Researcher: This DUF971 domain-containing protein from Chitinibacteraceae presents hydrophobic side chains among polar groups. How can an antibody bury the former while replacing the hydrogen bonds that the latter make with water?

The target sequence is: MNPVQLELTPKVLRVSWADLRAEFSFPQLRAECRCTECQAAWLQGEKPDIQPGLVVRDITLIGYYAIQLHFSDGHERGIFPWDYLYKLAINH

The starting antibody Fv is: VH: QVQLQESGPGLVKPSETLSLTCSISGVSRRLYRDSWIRQSPGKGLEWIGYIYSNRRTDYNPSLKSRLTISVDTSKNQFSLKITSVTAADTAVYYCASVILGENLVGLYWGQGTPVTVSS VL: EIVLTQSPATLSVSPGGRASLSCRASQSIDFFLSWYQQKPGQAPRLVIYGVSYRFTDISPRFSGSRSGTDFNLTISRMQSGDFAVYFCQQEFGGTATFGQGTKLEIK

Predicted complex (target, then binder):
């Protein structure tokens, strides 16, 4: 499910597919991180401490199928497959 | 149309440095992950490393002490250097890139360039 | 290091038949598994990414699946253009490895 457009603004990540357009706030993306570290924390009942003013500083492409988000809190392990972003968009 | 083309010497002497360039045309790159991959005769494919648009690198651990991958954005090129080469570095070298251009993520490969390490 | 072990090394299939190629990862790689096709003298061509998604213009005759750390590529109704060497590739954790390849040849 590769998107047709990707835009990083100061406040949101915009992702467009042929059939769906979505905006994700940076706190939302931080809360939805499913890297190994975040999944382990979630299983122990821990949630990330999302600071006011959290932003995504940078995006890197991971293969043909994912992006890595670099958050301003120093969390850089967040890999977000296009399929996962699509699922987040339709479940809102 | 997006094209990737490897260039560099096809013959390198042992102990010297292998140096290759990948030229990218047909796209203005917003985000990218540039890759080098090689294939030796009779062996499968071996990933060499990545360089990302933020200049972070990931290198194959077996090669990393001898590797440098870099990007020249003004020329829309990225490069590979492997120092202290041996016959084991003889291979066909491919460049590849995942590129976000104007509005699509695409995956592109070069045609490959053979490099022989020989006296 | 994550090792990908492909089997069989060579698979012979009659035209019109079905091929099933296996790739086993030495540890969990989540969905970070792709399949490449390579014909002599050509660069590898992406066929399947993210376990089961077909790359652009890849026939629905190609499908990928996963059971734990075991991954399969299935090609139905084999055509002449499908006989090639196939590699699996993983990209878990920021590094990448390829399997050693399966040669799919005409029976």
């Amino acid at each position: 499910m590769n998107p047709v457009q990707l835009e990083l603004t100061p406040k949101v990540l915009r992702v467009s597919w042929a059939d769906l357009r979505a905006e994700f706030s940076f706190p939302q993306l931080r809360a939805e991180c499913r890297c190994t570290e975040c999944q382990a924390a979630w299983l122990q009942g821990e949630k990330p401490d999302i600071q006011p003013g959290l932003v995504v500083r940078d995006i890197t492409l991971i293969g043909y199928y994912a992006i890595q988000l670099h958050f301003s809190d120093g969390h850089e392990r967040g890999i977000f497959p296009w399929d996962y972003l699509y699922k987040l968009a339709i479940n809102h | 149309q997006v094209q990737l083309q490897e260039s560099g010497p096809g013959l390198v002497k042992p102990s010297e440095t292998l140096s290759l360039t990948c030229s990218i045309s047909g796209v203005s790159r917003r985000l990218y992950r540039d890759s080098w991959i090689r294939q030796s005769p009779g062996k499968g494919l071996e990933w060499i490393g990545y360089i990302y648009s933020n200049r972070r690198t990931d290198y194959n651990p077996s090669l990393k002490s001898r590797l440098t991958i870099s990007v020249d954005t003004s020329k829309n090129q990225f490069s590979l250097k492997i120092t202290s080469v041996t016959a084991a570095d003889t291979a066909v070298y491919y460049c590849a890139s995942v590129i976000l251009g104007e509005n699509l993520v695409g995956l592109y490969w070069g045609q490959g360039t053979p490099v022989t390490v020989s006296s | 290091e994550i090792v990908l072990t492909q089997s069989p090394a060579t698979l012979s299939v009659s035209p019109g038949g079905r091929a099933s190629l296996s790739c086993r990862a030495s540890q969990s790689i989540d969905f970070f598994l792709s399949w490449y096709q390579q014909k002599p003298g050509q660069a590898p061509r992406l066929v399947i990414y993210g376990v089961s998604y077909r790359f652009t213009d890849i026939s629905p005759r190609f499908s990928g699946s996963r059971s734990g750390t075991d991954f399969n590529l299935t090609i139905s109704r084999m055509q002449s253009g499908d006989f090639a060497v196939y590699f699996c590739q993983q990209e878990f954790g920021g590094t990448a490895t390829f399997g050693q390849g399966t040669k799919l040849e005409i029976k």

Modeller: All structures and binding outcomes here are computed predictions, not measurements. Numbering runs sequentially along each chain rather than following an antibody scheme. Each trial modifies the parent sequence, the best design so far.

Researcher: Do heavy-chain Ser53→Pro and Asn54→Tyr, with light-chain Tyr49→Phe, sacrifice binding strength?

Modeller: Yes, predicted strength falls, so the parent sequence stays. Originally, heavy-chain Asn54 hydrogen-bonds to target Asp58, and light-chain Tyr49 rests against target Tyr64 and Tyr65. The variant cannot be placed reliably, leaving the cause unclear.

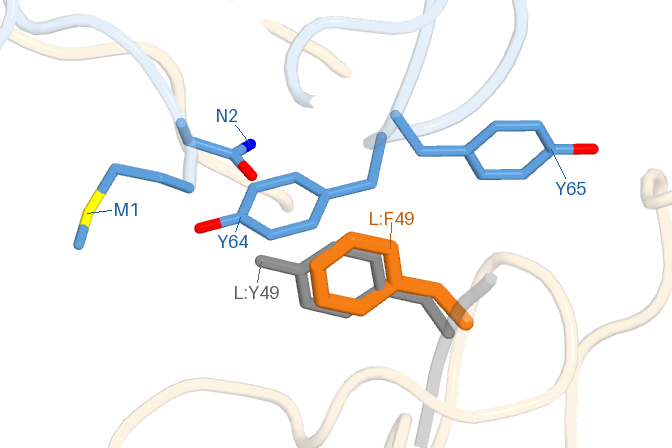
Light-chain Tyr49→Phe, old side chain gray and new orange, with target Asn2, Tyr64 and Tyr65 in blue. Dashes in these pictures mark polar contacts in a single prediction; the discussion ignores those that don't recur across predictions.

Researcher: Does the variant with heavy-chain Asn54→His, Val98→Ile and Val105→Phe bind more tightly than the parent sequence?

Modeller: Yes, far more tightly in the prediction, and all three carry forward. In CDR-H2, His54 stays against target Asp58 but hydrogen-bonds to Thr60 instead. In CDR-H3, Ile98 adds target Tyr64 to its Leu61 and Gly63 contacts. Phe105 keeps target Trp82 and reaches Asn2, Pro3 and Tyr64, its backbone hydrogen-bonding to the last. Heavy-chain Leu104 gains a backbone bond with target Val4, while heavy-chain Arg30 loses its bond to target Leu6. Fuller hydrophobic burial plausibly helps, though no swap earns individual credit.

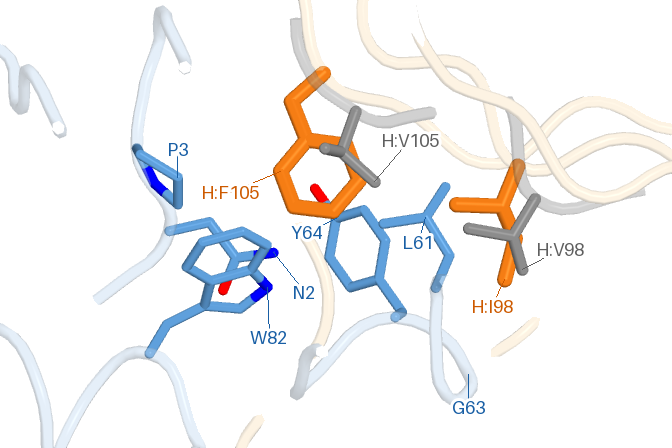
Heavy-chain Val105→Phe and Val98→Ile, with target Pro3, Leu61, Tyr64 and Trp82.

Researcher: So if I introduce heavy-chain Leu31→Pro and Phe105→Tyr, does binding go down?

Modeller: Yes, predicted binding drops sharply, and neither is kept. No dependable complex emerges. Proline might distort CDR-H1 where Leu31 meets target Ile59 and Leu61, or tyrosine's hydroxyl might fit poorly near target Trp82.

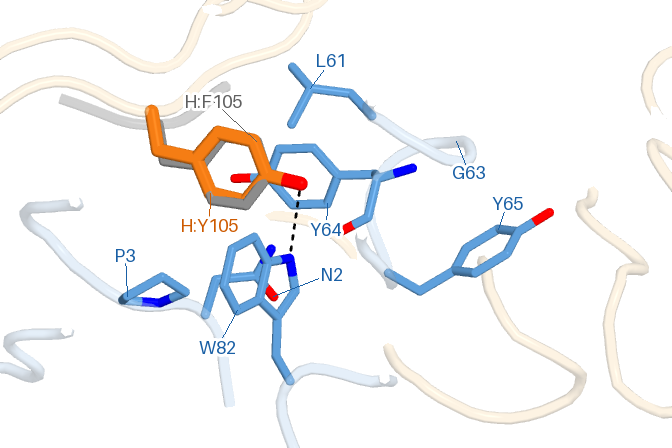
Heavy-chain Phe105→Tyr, with target Pro3, Tyr64 and Trp82.

Researcher: Do heavy-chain Tyr52→Ser, Leu100→Tyr and Gly106→Asp sacrifice strength?

Modeller: Yes, the computed loss is large, so the parent sequence stands. The new geometry is uncertain. Serine may forfeit Tyr52's packing on target Thr60, tyrosine may crowd target Leu6, and aspartate could bring an unpaired charge beside target Tyr64.

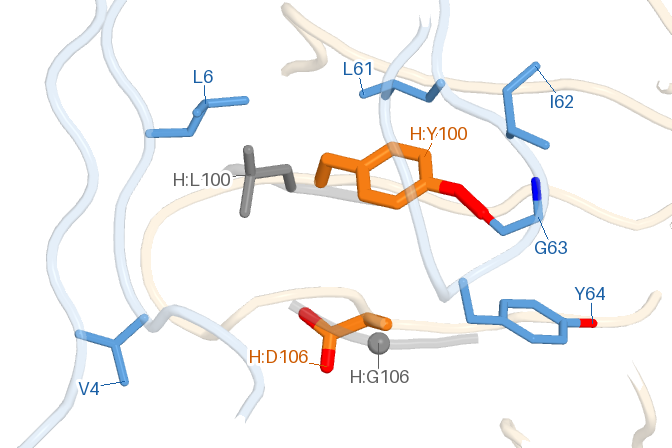
Heavy-chain Leu100→Tyr and Gly106→Asp, with target Leu6, Leu61 and Tyr64.

Researcher: Do heavy-chain Arg56→Leu and Asn103→Arg, with light-chain Tyr53→Ile, give tighter binding?

Modeller: No, modelled binding is weaker, and they are dropped. Heavy-chain positions 103 and 104 lose their backbone hydrogen bonds with target Val4. Light-chain Ile53 only grazes target Asp83, which tyrosine hydrogen-bonds. These losses may matter more than heavy-chain Arg56's faint contact with target His70.

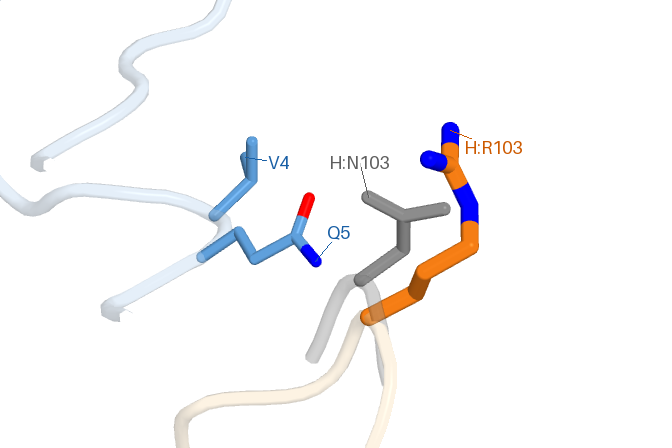
Heavy-chain Asn103→Arg, with target Val4 and Gln5.

Researcher: If I introduce heavy-chain Tyr52→Arg and Ile98→Asn, with light-chain Tyr53→Ile, does binding go down?

Modeller: Yes, steeply in the prediction, so nothing carries forward. There is no trustworthy structure to inspect. Polar asparagine probably suits target Leu61 poorly, but the two tyrosines that contact target Thr60 and Asp83 also disappear.

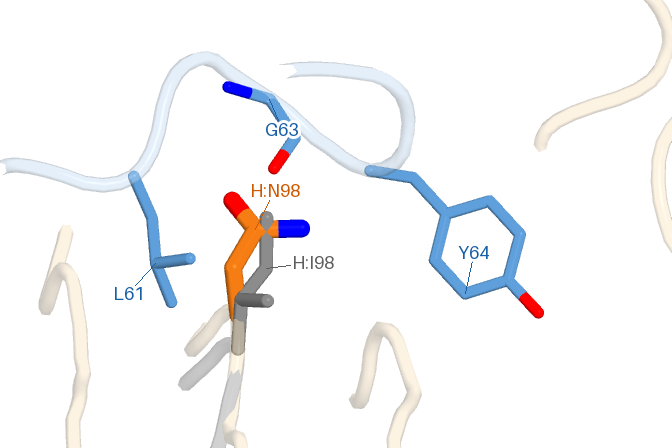
Heavy-chain Ile98→Asn, with target Leu61, Gly63 and Tyr64.

Researcher: Do light-chain Tyr49→Ser and Tyr53→Leu sacrifice strength?

Modeller: No, predicted strength is roughly preserved, though the parent sequence stays. Hydrogen bonds to target Asn2 and Asp83 vanish, and Ser49 keeps target Tyr65 but loses Tyr64. Heavy-chain Leu107 now meets that ring, perhaps compensating. Those two bonds appear dispensable here.

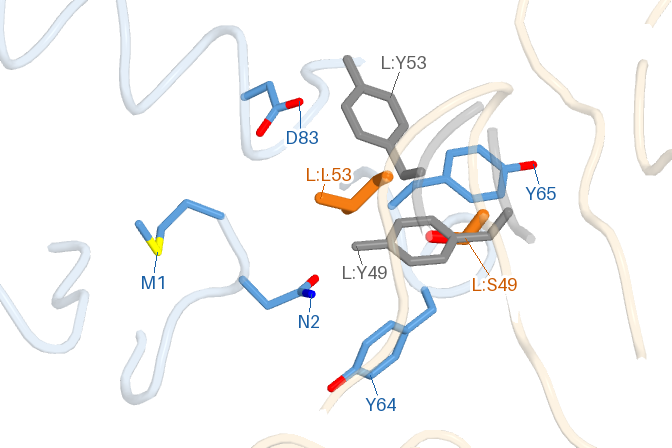
Light-chain Tyr49→Ser and Tyr53→Leu, with target Asn2, Tyr64, Tyr65 and Asp83.

Researcher: Does the variant with heavy-chain Arg33→Lys, Asn103→Asp and Phe105→Asp bind more tightly?

Modeller: No, it is expected to bind far less tightly and is discarded. Its placement is unresolved. Replacing the ring against target Pro3, Tyr64 and Trp82 with a carboxylate that prefers water is a plausible cause, though the other swaps may contribute.

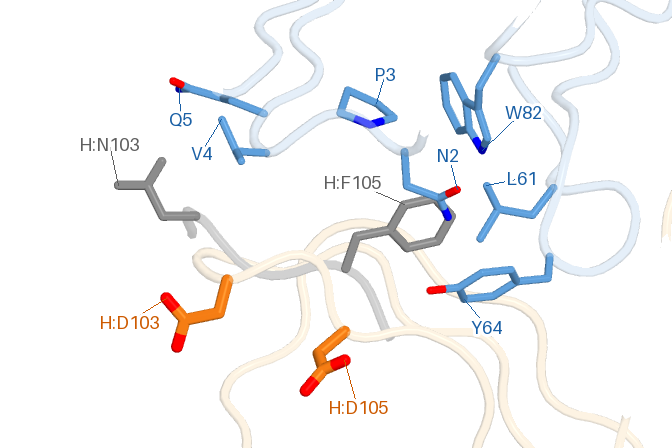
Heavy-chain Phe105→Asp and Asn103→Asp, with target Pro3, Val4, Tyr64 and Trp82.

Researcher: So with heavy-chain Arg30→Gly and Asn103→Trp, does binding go down?

Modeller: No, predicted binding goes up, and both join the parent sequence. Trp103 retains the backbone bond with target Val4, adds packing against it, and hydrogen-bonds to target Gln5, which heavy-chain Leu100 now contacts too. Gly30 gives up only glancing contacts. The broad indole may cover this strand better, though its effect is not isolated.

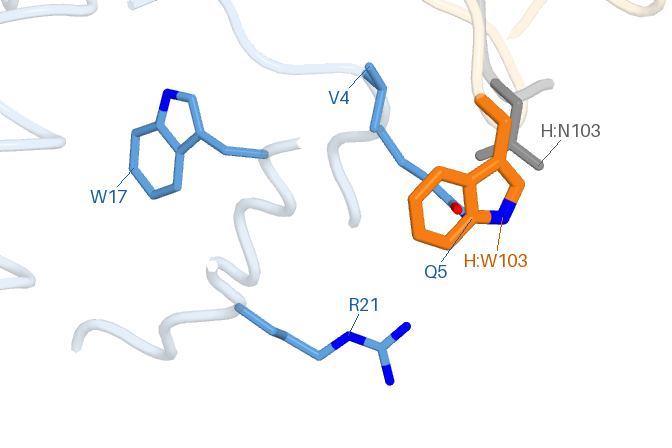
Heavy-chain Asn103→Trp, with target Val4 and Gln5.

Researcher: Does heavy-chain Leu31→Ile, with light-chain Tyr49→Pro and Tyr53→Phe, sacrifice strength?

Modeller: Yes, computed strength declines, and none is retained. Heavy-chain Ile31 adds target Leu6, and light-chain Phe53 adds target Tyr65 and Pro81. Bonds to target Asn2 and Asp83 disappear, but that loss is tolerated in the serine and leucine variant, so contacts explain little. Proline might strain the light-chain framework.

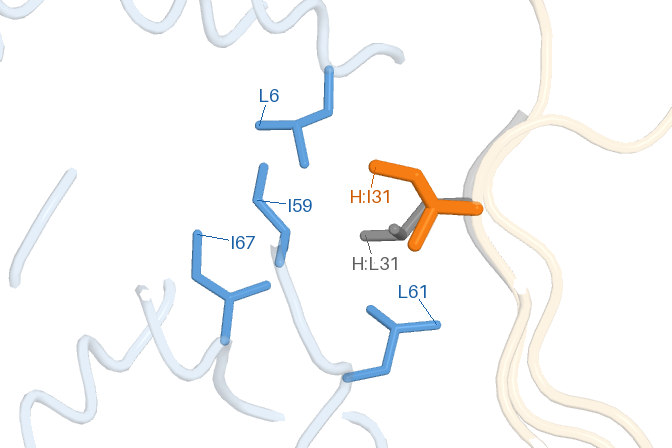
Heavy-chain Leu31→Ile, with target Leu6, Ile59 and Leu61.

Researcher: Does heavy-chain His54→Leu, with light-chain Phe32→Ala and Phe55→Trp, tighten binding?

Modeller: No, modelled binding is much weaker, so the parent sequence remains. No bound arrangement is convincing. Leucine cannot reproduce histidine's hydrogen bond to target Thr60, alanine probably uncovers target Ile62, Tyr65 and Ile79, and tryptophan might crowd target Tyr64.

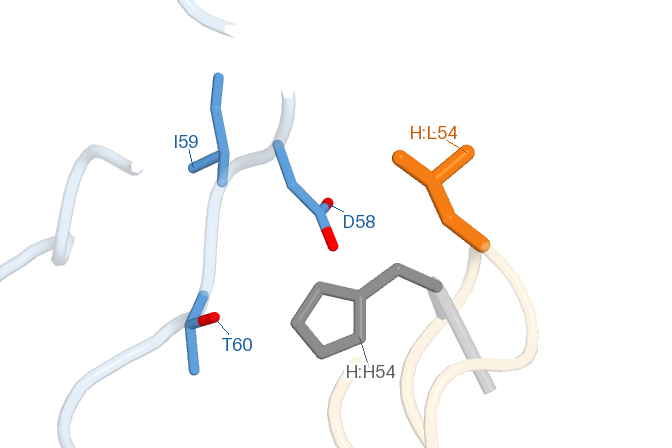
Heavy-chain His54→Leu, with target Asp58 and Thr60.

Researcher: If I introduce heavy-chain Leu31→Phe and Arg56→Thr, with light-chain Phe32→Leu, does binding go down?

Modeller: No, it rises in the prediction, and all three are kept. Heavy-chain Phe31 spans target Leu6 as well as Ile59 and Leu61, while Thr56 sheds only marginal contacts. Light-chain Leu32 holds target Ile62 and Tyr65 but releases Ile79. Light-chain Tyr53 gains target Tyr65, and light-chain Phe31 loses target Pro81. The new ring may fill the hydrophobic patch better, but isoleucine also reaches target Leu6, so that contact alone guarantees nothing.

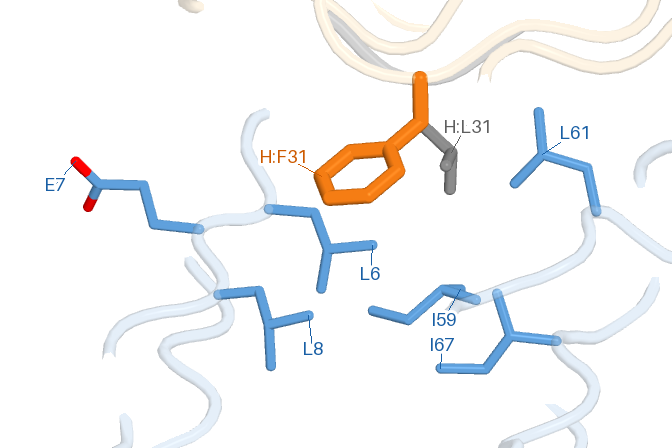
Heavy-chain Leu31→Phe, with target Leu6, Ile59 and Leu61.

Researcher: Do heavy-chain Ile98→Ser and Phe105→His sacrifice strength?

Modeller: Yes, predicted strength suffers, and both are dropped. Ser98 loses target Leu61, and light-chain Leu32 loses target Ile62. His105 keeps phenylalanine's packing partners but exchanges the bond to target Tyr64 for one to Pro3's backbone. Poorer hydrophobic coverage is a likely explanation.

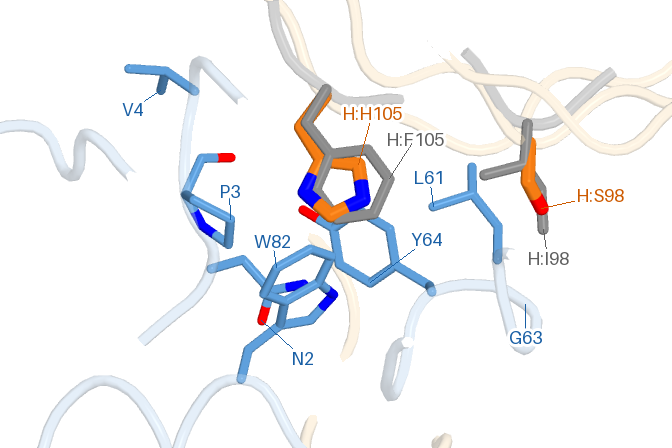
Heavy-chain Phe105→His and Ile98→Ser, with target Pro3, Leu61, Tyr64 and Trp82.

Researcher: Does the variant with heavy-chain Leu100→Val, Gly101→Ser and Phe105→Met bind more tightly?

Modeller: No, less tightly as modelled, so it is set aside. Val100 keeps target Leu6 but trades Gln5 and Trp82 for Leu61, and Ser101 only brushes the target. Met105 loses the backbone bond to target Tyr64, while heavy-chain Trp103 loses its bond and packing with target Val4. CDR-H3 seems to shift, and new contacts elsewhere apparently fail to compensate.

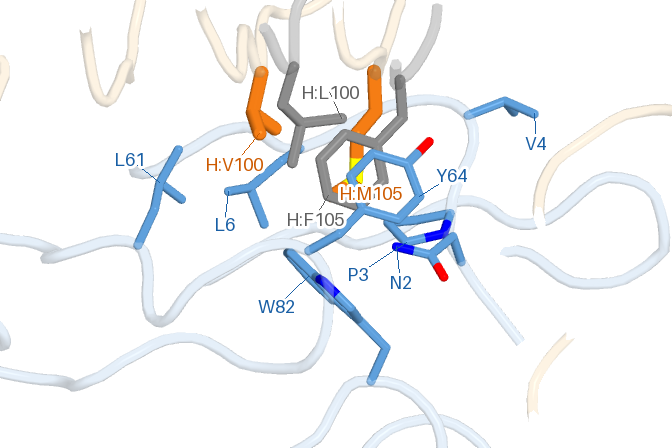
Heavy-chain Phe105→Met and Leu100→Val, with target Val4, Leu6, Tyr64 and Trp82.

Researcher: So with heavy-chain Tyr32→Asp and light-chain Tyr49→Arg, does binding go down?

Modeller: Yes, predicted binding drops greatly, and neither is kept. Heavy-chain Asp32 still skims target Leu61, and light-chain Arg49 retains tyrosine's contacts with target Asn2, Tyr64 and Tyr65. Light-chain Tyr53 loses target Tyr65, while light-chain Phe31 regains target Pro81. Such small changes do not explain the drop; partly burying new charges might.

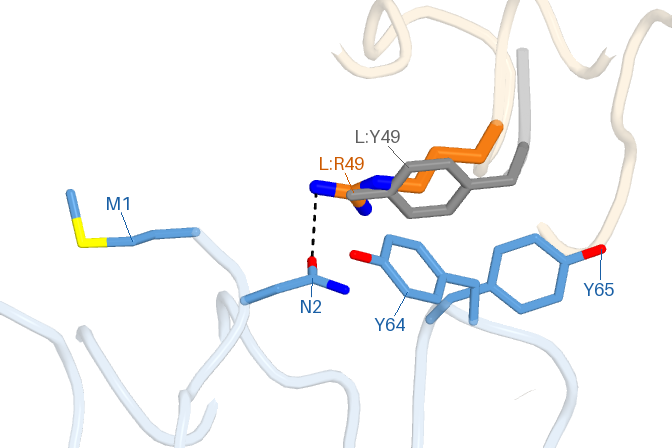
Light-chain Tyr49→Arg, with target Asn2, Tyr64 and Tyr65.

Researcher: Which design is best overall?

Modeller: It combines heavy-chain Arg30→Gly, Leu31→Phe, Asn54→His, Arg56→Thr, Val98→Ile, Asn103→Trp and Val105→Phe with light-chain Phe32→Leu. Its interface is confidently modelled, and its predicted binding is far better than the starting design's.

Its sequence is: VH: QVQLQESGPGLVKPSETLSLTCSISGVSRGFYRDSWIRQSPGKGLEWIGYIYSHRTTDYNPSLKSRLTISVDTSKNQFSLKITSVTAADTAVYYCASIILGEWLFGLYWGQGTPVTVSS VL: EIVLTQSPATLSVSPGGRASLSCRASQSIDFLLSWYQQKPGQAPRLVIYGVSYRFTDISPRFSGSRSGTDFNLTISRMQSGDFAVYFCQQEFGGTATFGQGTKLEIK

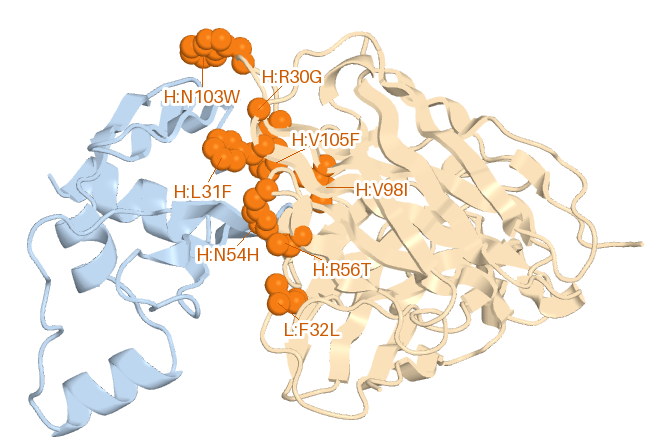
The final complex, target pale blue and binder pale orange, with side chains that differ from the start as orange spheres.

Researcher: What does this target want from a binder?

Modeller: The predictions favor substantial hydrophobic side chains, though grouped swaps make each preference an inference. On the heavy chain, that means Phe31 over target Leu6, Ile59 and Leu61, Ile98 against target Leu61, Leu100 against target Leu6, and Phe105 among target Pro3, Tyr64 and Trp82. They also favor hydrogen bonds from heavy-chain His54 to target Thr60, which heavy-chain Tyr52 covers, and from the heavy-chain Trp103 and Leu104 backbones to target Val4.

On the light chain, they favor uncharged coverage of target Ile62, Tyr64 and Tyr65, with leucine sufficient at position 32 and some freedom at 49 and 53. They disfavor combinations that introduce proline, put polar side chains at heavy-chain 98 or 105, loosen the backbone pairing with target Val4, or bring new charges beside target Leu61 and Tyr64.